Shaping a helical minibinder against a Bacteroidota sorting domain protein

The surface that the binder covers is a stretch of beta sheet and an adjoining loop, where hydrophobic side chains lie among polar and charged ones. It belongs to a secretion system C-terminal sorting domain-containing protein from Bacteroidota. The binder is a helical miniprotein of 69 residues. None of the designs here has been made or assayed, so every structure and every effect on binding is a prediction.

Target sequence: MIKKLLCVMLFLLSYGWTEAQQIATTTDNPLPLEEQLSFYPNPAKEEVQLTNTTGDLVECTVFNILGDKVVSKSLASVQTDLSLEHVPSGVYIVAFYYKGQTITERLIKE

Starting binder sequence: SSERERLMDFLYSNLGEMMIHIKFETGKGEKAREIVKRAVREIEEARDDPEEAAAIFAKYFPELIELLD

Backbone model:
Amino acid sequence: MIKKLLCVMLFLLSYGWTEAQQIATTTDNPLPLEEQLSFYPNPAKEEVQLTNTTGDLVECTVFNILGDKVVSKSLASVQTDLSLEHVPSGVYIVAFYYKGQTITERLIKE
Amino acid sequence: SSERERLMDFLYSNLGEMMIHIKFETGKGEKAREIVKRAVREIEEARDDPEEAAAIFAKYFPELIELLD
């Protein structure tokens, strides 16, 4: 009896907590964050288009492989252009920072 | 680009991505940067030898993984 009650209470607390928190912080986007944040083309020549379908502001920073910031952009729109005109050819890391999560992707600049 | 150039891009990007994750997730970004600087320098010196370049990567990548701990 007491074990059943504890299971029901834990389930209700887990369900209610998850539901309440999900409602309070729920986005309109059920997709994994990695599918909501991307860029193209890759390889890139003079610019990339950054995609943000999260419905929120996302910060994007391009780093060289030594961790120096090359360029940063706030992504308030579904599509945002980022100029790479003055960026030397090479390998870079695009980092999206959103709600304490960091998503990185490789960028090849030609 | 050549197959060799694609290998170098792969090795460098994996080092760079790990460094950025360490920077944001652990605060040990400076330690990671110094490891990556050494790795990149050695891999560049082995640019004409893909097997050596991969061996150098395998030498340094575990050092980066330990910083995530």

In the starting model, the binder's first helix supplies most of the interface, lying across target residues Phe63, Val91, Ile93, Thr102, Thr104 and Arg106 in the strands. Its first and second helices both meet the target loop from Ile65 to Asp68. Each round makes one substitution in the best design so far.

The first round makes Ser13Ala in helix 1, where the serine rests against target Arg106 and forms a hydrogen bond with it. The substitution is predicted to boost binding and is kept. Alanine still lies against Arg106, the binder shifts, and binder Glu17 gains a hydrogen bond to target Thr104. The hydroxyl appears dispensable, and alanine's stronger preference for a helix may help.

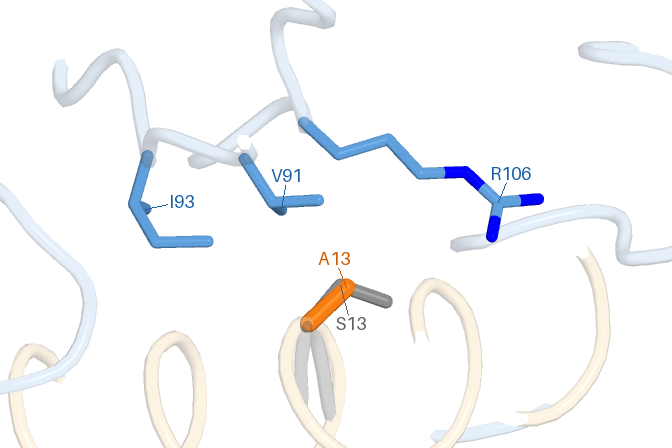
Ser13Ala beside target Val91, Ile93 and Arg106, with the old binder overlaid on the new pose, the old side chain gray, the new one orange and target residues blue. Only one of the repeated predictions is pictured each time, with dashes for its possible hydrogen bonds; the text goes by what most predictions agree on, which may be fewer bonds.

Round two adds a hydroxyl with Phe10Tyr, at a helix 1 position that contacts target Trp17. Predicted binding is about the same, and phenylalanine stays. The tyrosine only grazes target Phe11 and Arg106, while binder Glu17 loses its packing against target Thr104. Either aromatic ring seems acceptable here.

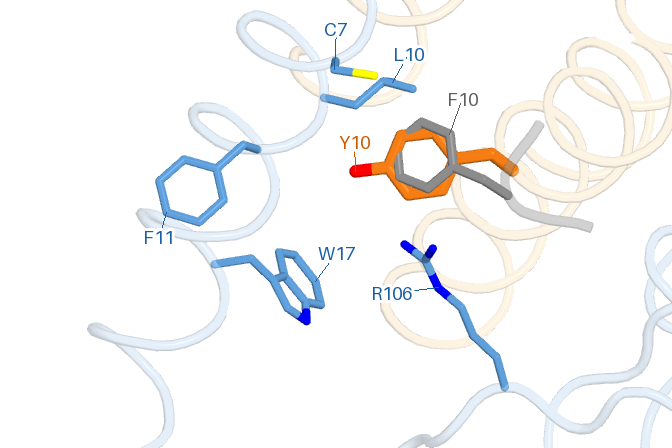
Phe10Tyr with target Cys7, Leu10, Phe11, Trp17 and Arg106.

Next, Asn14Trp replaces a helix 1 asparagine that lightly brushes target Phe11 and Leu12. This variant is predicted to bind worse and is set aside. For all its size, tryptophan makes only faint contact with Leu12, and the hydrogen bond from binder Glu17 to target Thr104 disappears. The large ring probably finds no pocket to fill.

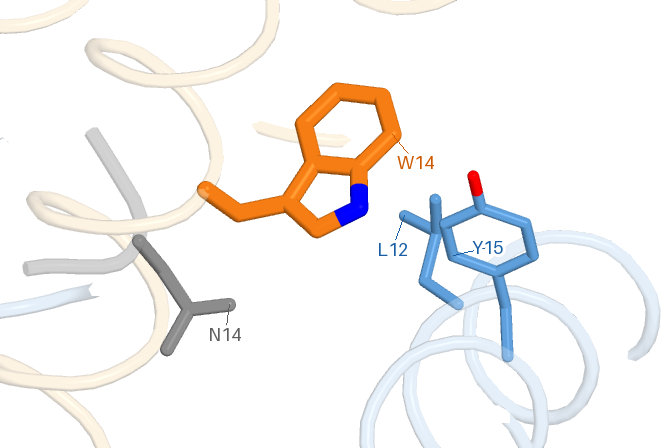
Asn14Trp near target Leu12 and Tyr15.

In round four, Glu17Asp shortens a helix 1 side chain that lies against target Phe11, Ile93 and Thr104 and hydrogen bonds to the threonine. The change is predicted to diminish binding, so glutamate remains. Aspartate keeps the hydrogen bond but loses the packing. Because the charge is unchanged, the likely cost is the reach and surface of the missing methylene group.

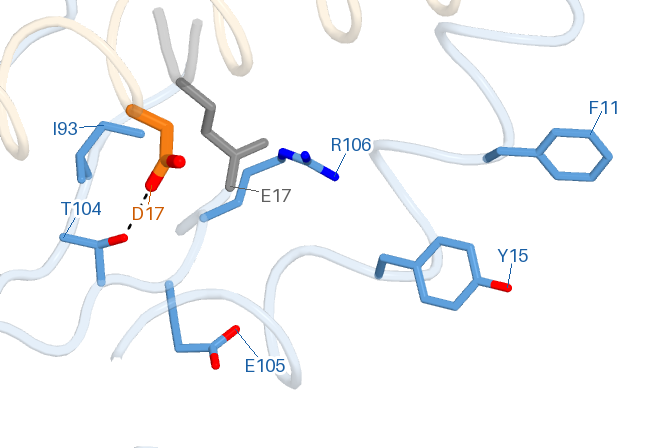
Glu17Asp among target residues including Phe11, Ile93, Thr104 and Arg106.

Round five moves to helix 2 with Arg33Lys. The arginine forms a salt bridge with target Asp68 and a hydrogen bond to the backbone of target Leu66. The lysine variant is predicted to bind far better, making Ser13Ala + Arg33Lys the best design so far. Lysine preserves the salt bridge and trades the hydrogen bond for packing against Leu66.

The binder also settles into a different position. Its Tyr12 now reaches target Val91 and its Val36 meets target Leu66, while its Glu17 lets go of target Thr104 and its Met19 leaves target Gly67. The gain may come from this wider rearrangement, in which new hydrophobic contacts outweigh the lost hydrogen bonds.

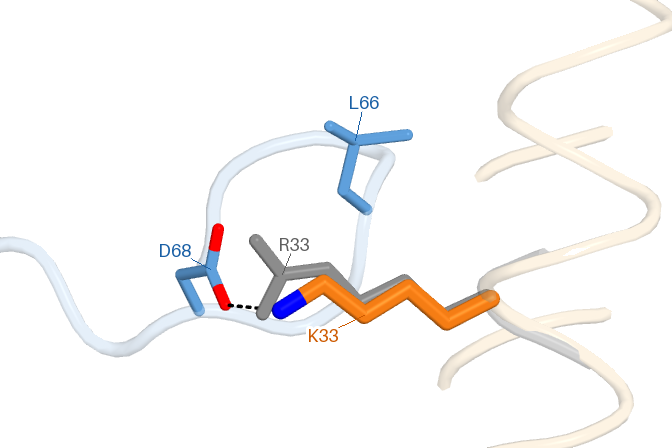
Arg33Lys beside target Leu66 and Asp68, with the old binder overlaid on the new pose.

Round six, Ile20Val, trims a helix 1 residue seated on target Phe63 and Ile93. It is predicted to diminish binding sharply and is discarded. Valine touches the same partners, but the binder shifts. Isoleucine's extra carbon may be needed to fill the space between helix and sheet, although the contacts alone do not explain so large a loss.

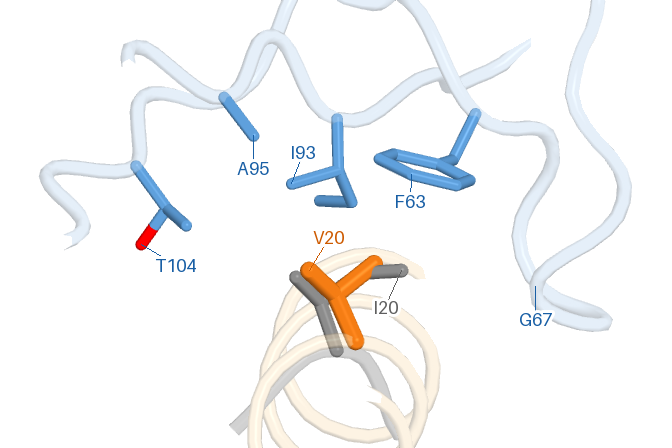
Ile20Val with target Phe63, Gly67, Ile93, Ala95 and Thr104.

Phe10Leu returns to the binder's position 10, whose ring now lies against target Met9 and Leu13. With leucine the design is predicted to bind worse, and phenylalanine is retained. Those contacts vanish as the binder moves, leaving only a light touch on target Arg106. Since tyrosine is tolerated in the earlier round, a broad aromatic side chain may matter more here than hydrophobicity alone.

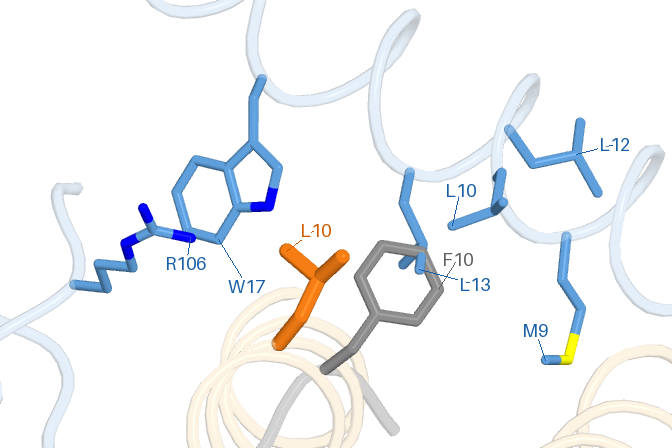
Phe10Leu among target residues including Met9, Leu13, Trp17 and Arg106.

Round eight makes Ile65Leu in the binder's third helix, where the isoleucine has no consistent contact with the target. The prediction is essentially unchanged, and the substitution is not carried forward. Leucine does reach target Tyr15, but this contact away from the main site seems to add little.

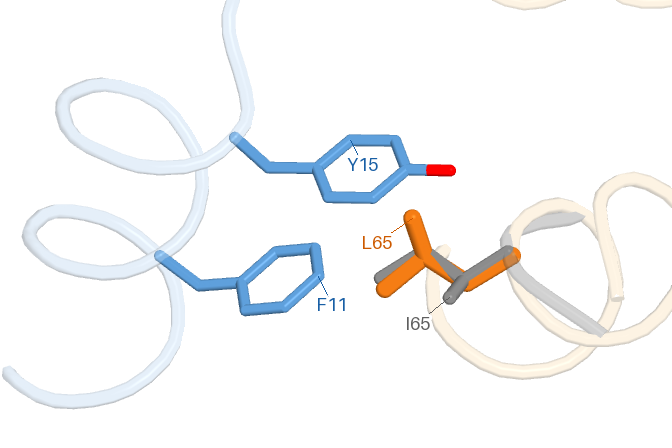
Binder Ile65Leu near target Phe11 and Tyr15, with the old binder overlaid on the new pose.

In round nine, His21Arg alters a helix 1 histidine that touches target Thr102 and Thr104 in the starting model but now has no stable partner. Arginine is predicted to boost binding and joins the best design so far. It has no stable target contact either, although the binder shifts. The contacts do not explain the gain; a more stable helix or a longer-range effect of the charge is possible.

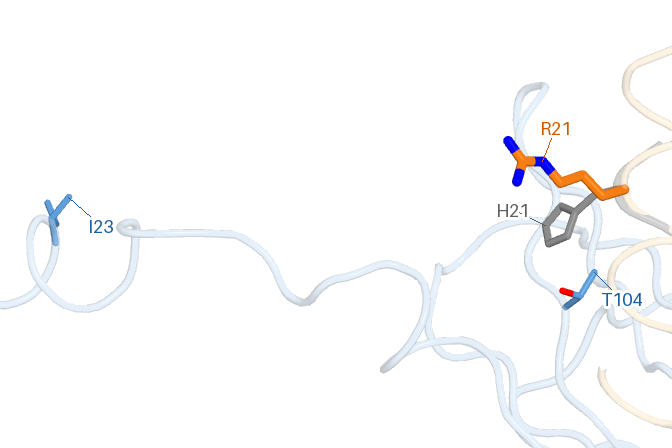
His21Arg with target Ile23 and Thr104.

Asp9Glu then lengthens an acidic side chain in helix 1 that rests on target Val91 and Ile108. The variant is predicted to bind about as well, so aspartate stays. Glutamate meets the same residues, which suggests that this position has room for an extra methylene but no use for it.

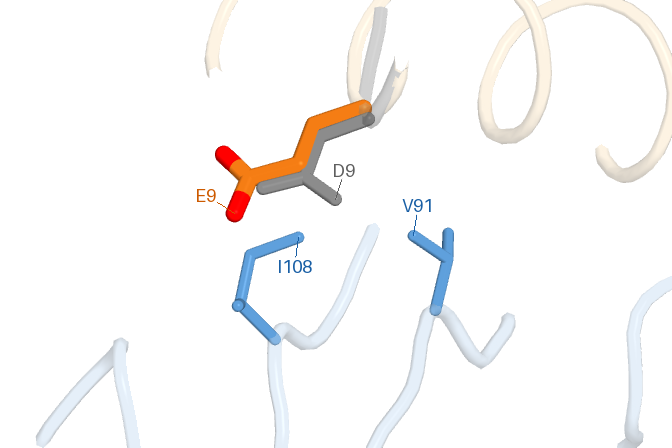
Asp9Glu beside target Val91 and Ile108.

Round eleven makes Phe24Ile toward the far end of helix 1, where the ring contacts target Phe63 and Tyr97. Predicted binding hardly changes, and the design keeps phenylalanine. Isoleucine leaves these aromatic partners and leans on target Thr102 instead, so the new contact may make up for the old ones.

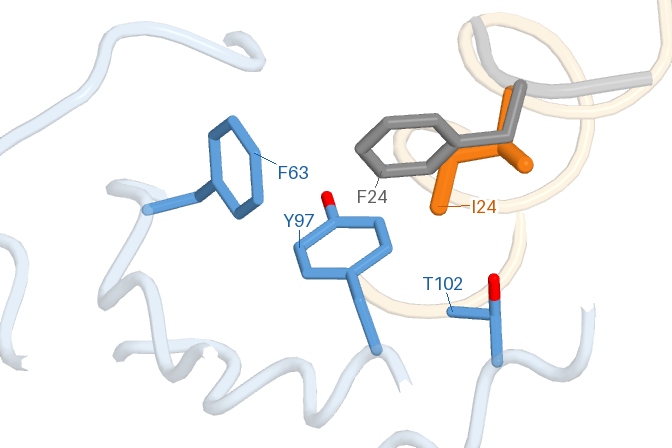
Phe24Ile with target Phe63, Tyr97 and Thr102.

Tyr12Gln, in round twelve, replaces a helix 1 ring that spans target Ile65 in the loop and Val91 in the sheet. The result is predicted to bind far worse and is dropped. The binder can no longer be placed reliably on the target. A flexible, polar glutamine is probably a poor cover for the hydrophobic side chains that the ring shields from water.

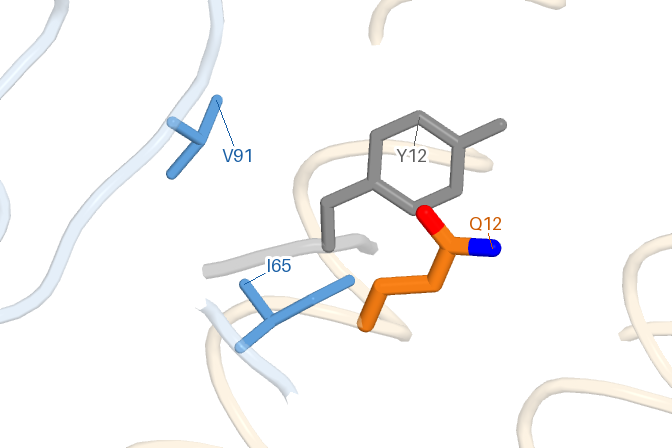
Tyr12Gln with target Ile65 and Val91.

Round thirteen enlarges a helix 2 residue with Val40Phe, where valine just reaches target Ile65. The substitution is predicted to diminish binding greatly, so valine remains. No dependable binding arrangement emerges for the variant. A light contact need not mean spare room, and the ring may crowd the target loop or the binder's own helices.

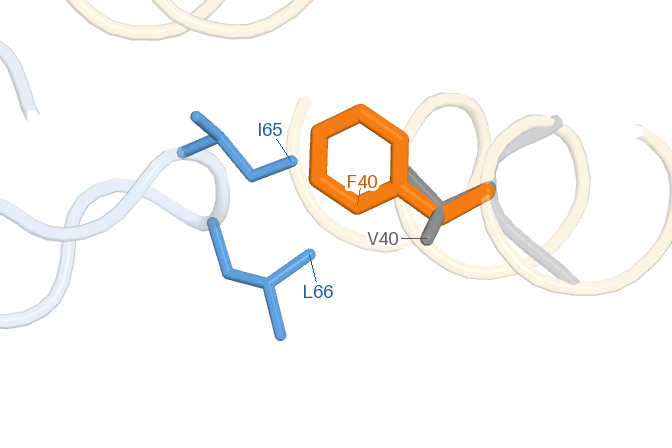
Val40Phe near target Ile65 and Leu66, with the variant overlaid on the earlier design's pose.

Gly16Tyr adds a side chain in the middle of helix 1, where glycine skims target Ile65 and Ile93. This design is predicted to bind much worse and is not kept. Its position on the target is uncertain, so no new contacts can be trusted. Glycine plausibly lets the helix approach the target closely, whereas a tyrosine would hold the surfaces apart.

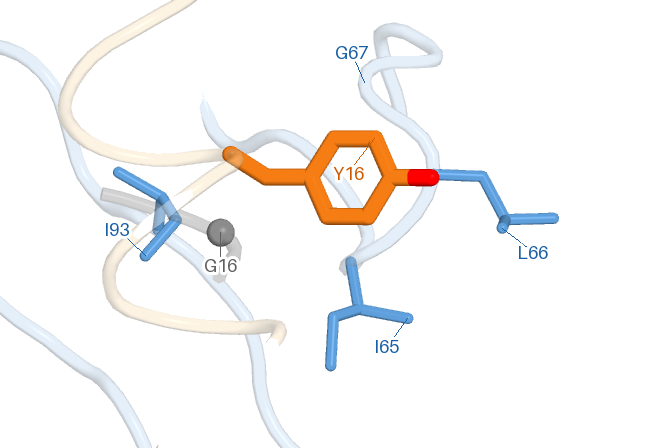
Gly16Tyr with target Ile65, Leu66, Gly67 and Ile93.

Round fifteen, Ala13Ser, restores the starting residue where binder Ala13 sits against target Arg106. The reversal is predicted to diminish binding substantially, and alanine stays. Serine still touches Arg106 but does not recover its original hydrogen bond, and binder Lys23 loses contact with target Phe63. As in the first round, alanine is favored, perhaps because it steadies the helix and brings no hydroxyl that needs a partner.

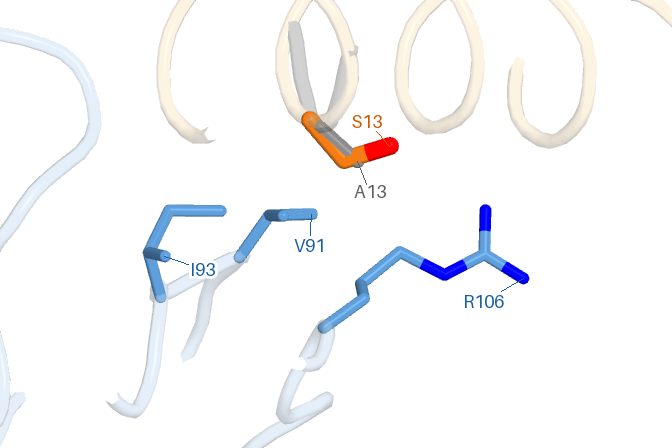
Ala13Ser beside target Val91, Ile93 and Arg106, with the old binder overlaid on the new pose.

In round sixteen, Glu17Val replaces the helix 1 glutamate, which by now forms a salt bridge with target Arg106. The valine variant is predicted to bind worse and is set aside. It loses the salt bridge and makes only glancing contact with target Ile93 and Arg106. Together with the aspartate result, this suggests that length matters here, probably along with charge.

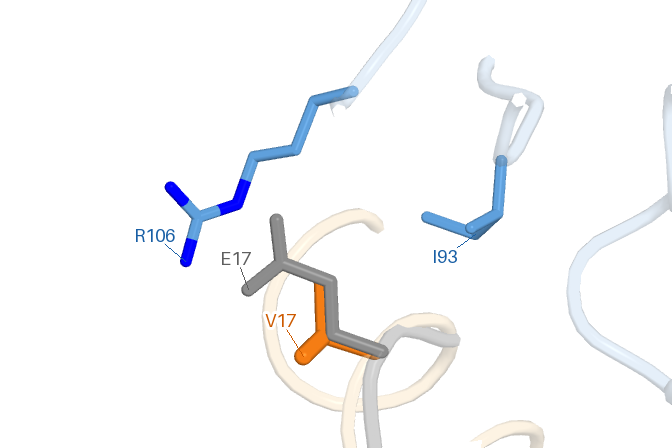
Glu17Val beside target Ile93 and Arg106.

The best design overall is Ser13Ala + His21Arg + Arg33Lys. It is predicted to bind far better than the starting design, and its interface is modelled with confidence.

Final binder sequence: SSERERLMDFLYANLGEMMIRIKFETGKGEKAKEIVKRAVREIEEARDDPEEAAAIFAKYFPELIELLD

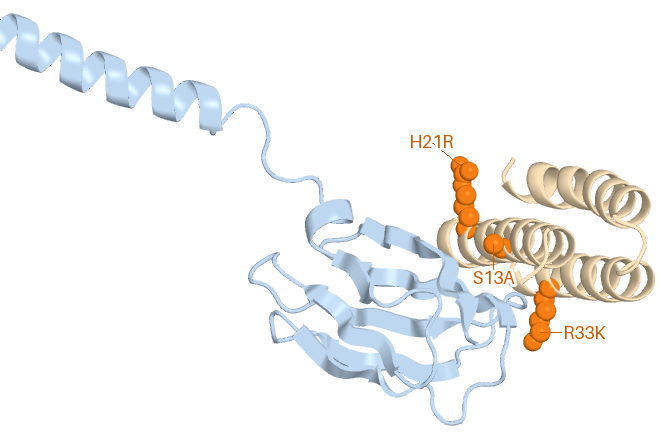
The whole final complex, with the target pale blue, the binder pale orange and the side chains that differ from the start shown as orange spheres.

For this target, the predictions favor a helix that fits closely over the hydrophobic face of the sheet. Binder Tyr12 supplies a ring across target Ile65 and Val91, and binder Ile20 covers target Phe63 and Ile93, where even valine falls short. Between them the binder does best with small residues, Ala13 and Gly16, and with Glu17, long enough to pair with target Arg106. At the target loop, the predictions favor binder Lys33, which both pairs with target Asp68 and lies against target Leu66, a residue also surrounded by binder Met19, Val36 and Lys37.

The edges of the binder's interface are more forgiving: position 9 accepts either acidic residue, and position 24 accepts phenylalanine or isoleucine. An aromatic ring is preferred at position 10, and arginine over histidine at 21, though for no evident contact. The changes predicted to diminish binding, and so to be avoided, include large rings at binder positions 14, 16 and 40, shorter side chains at 17 and 20, serine at 13, and glutamine in place of the ring at 12.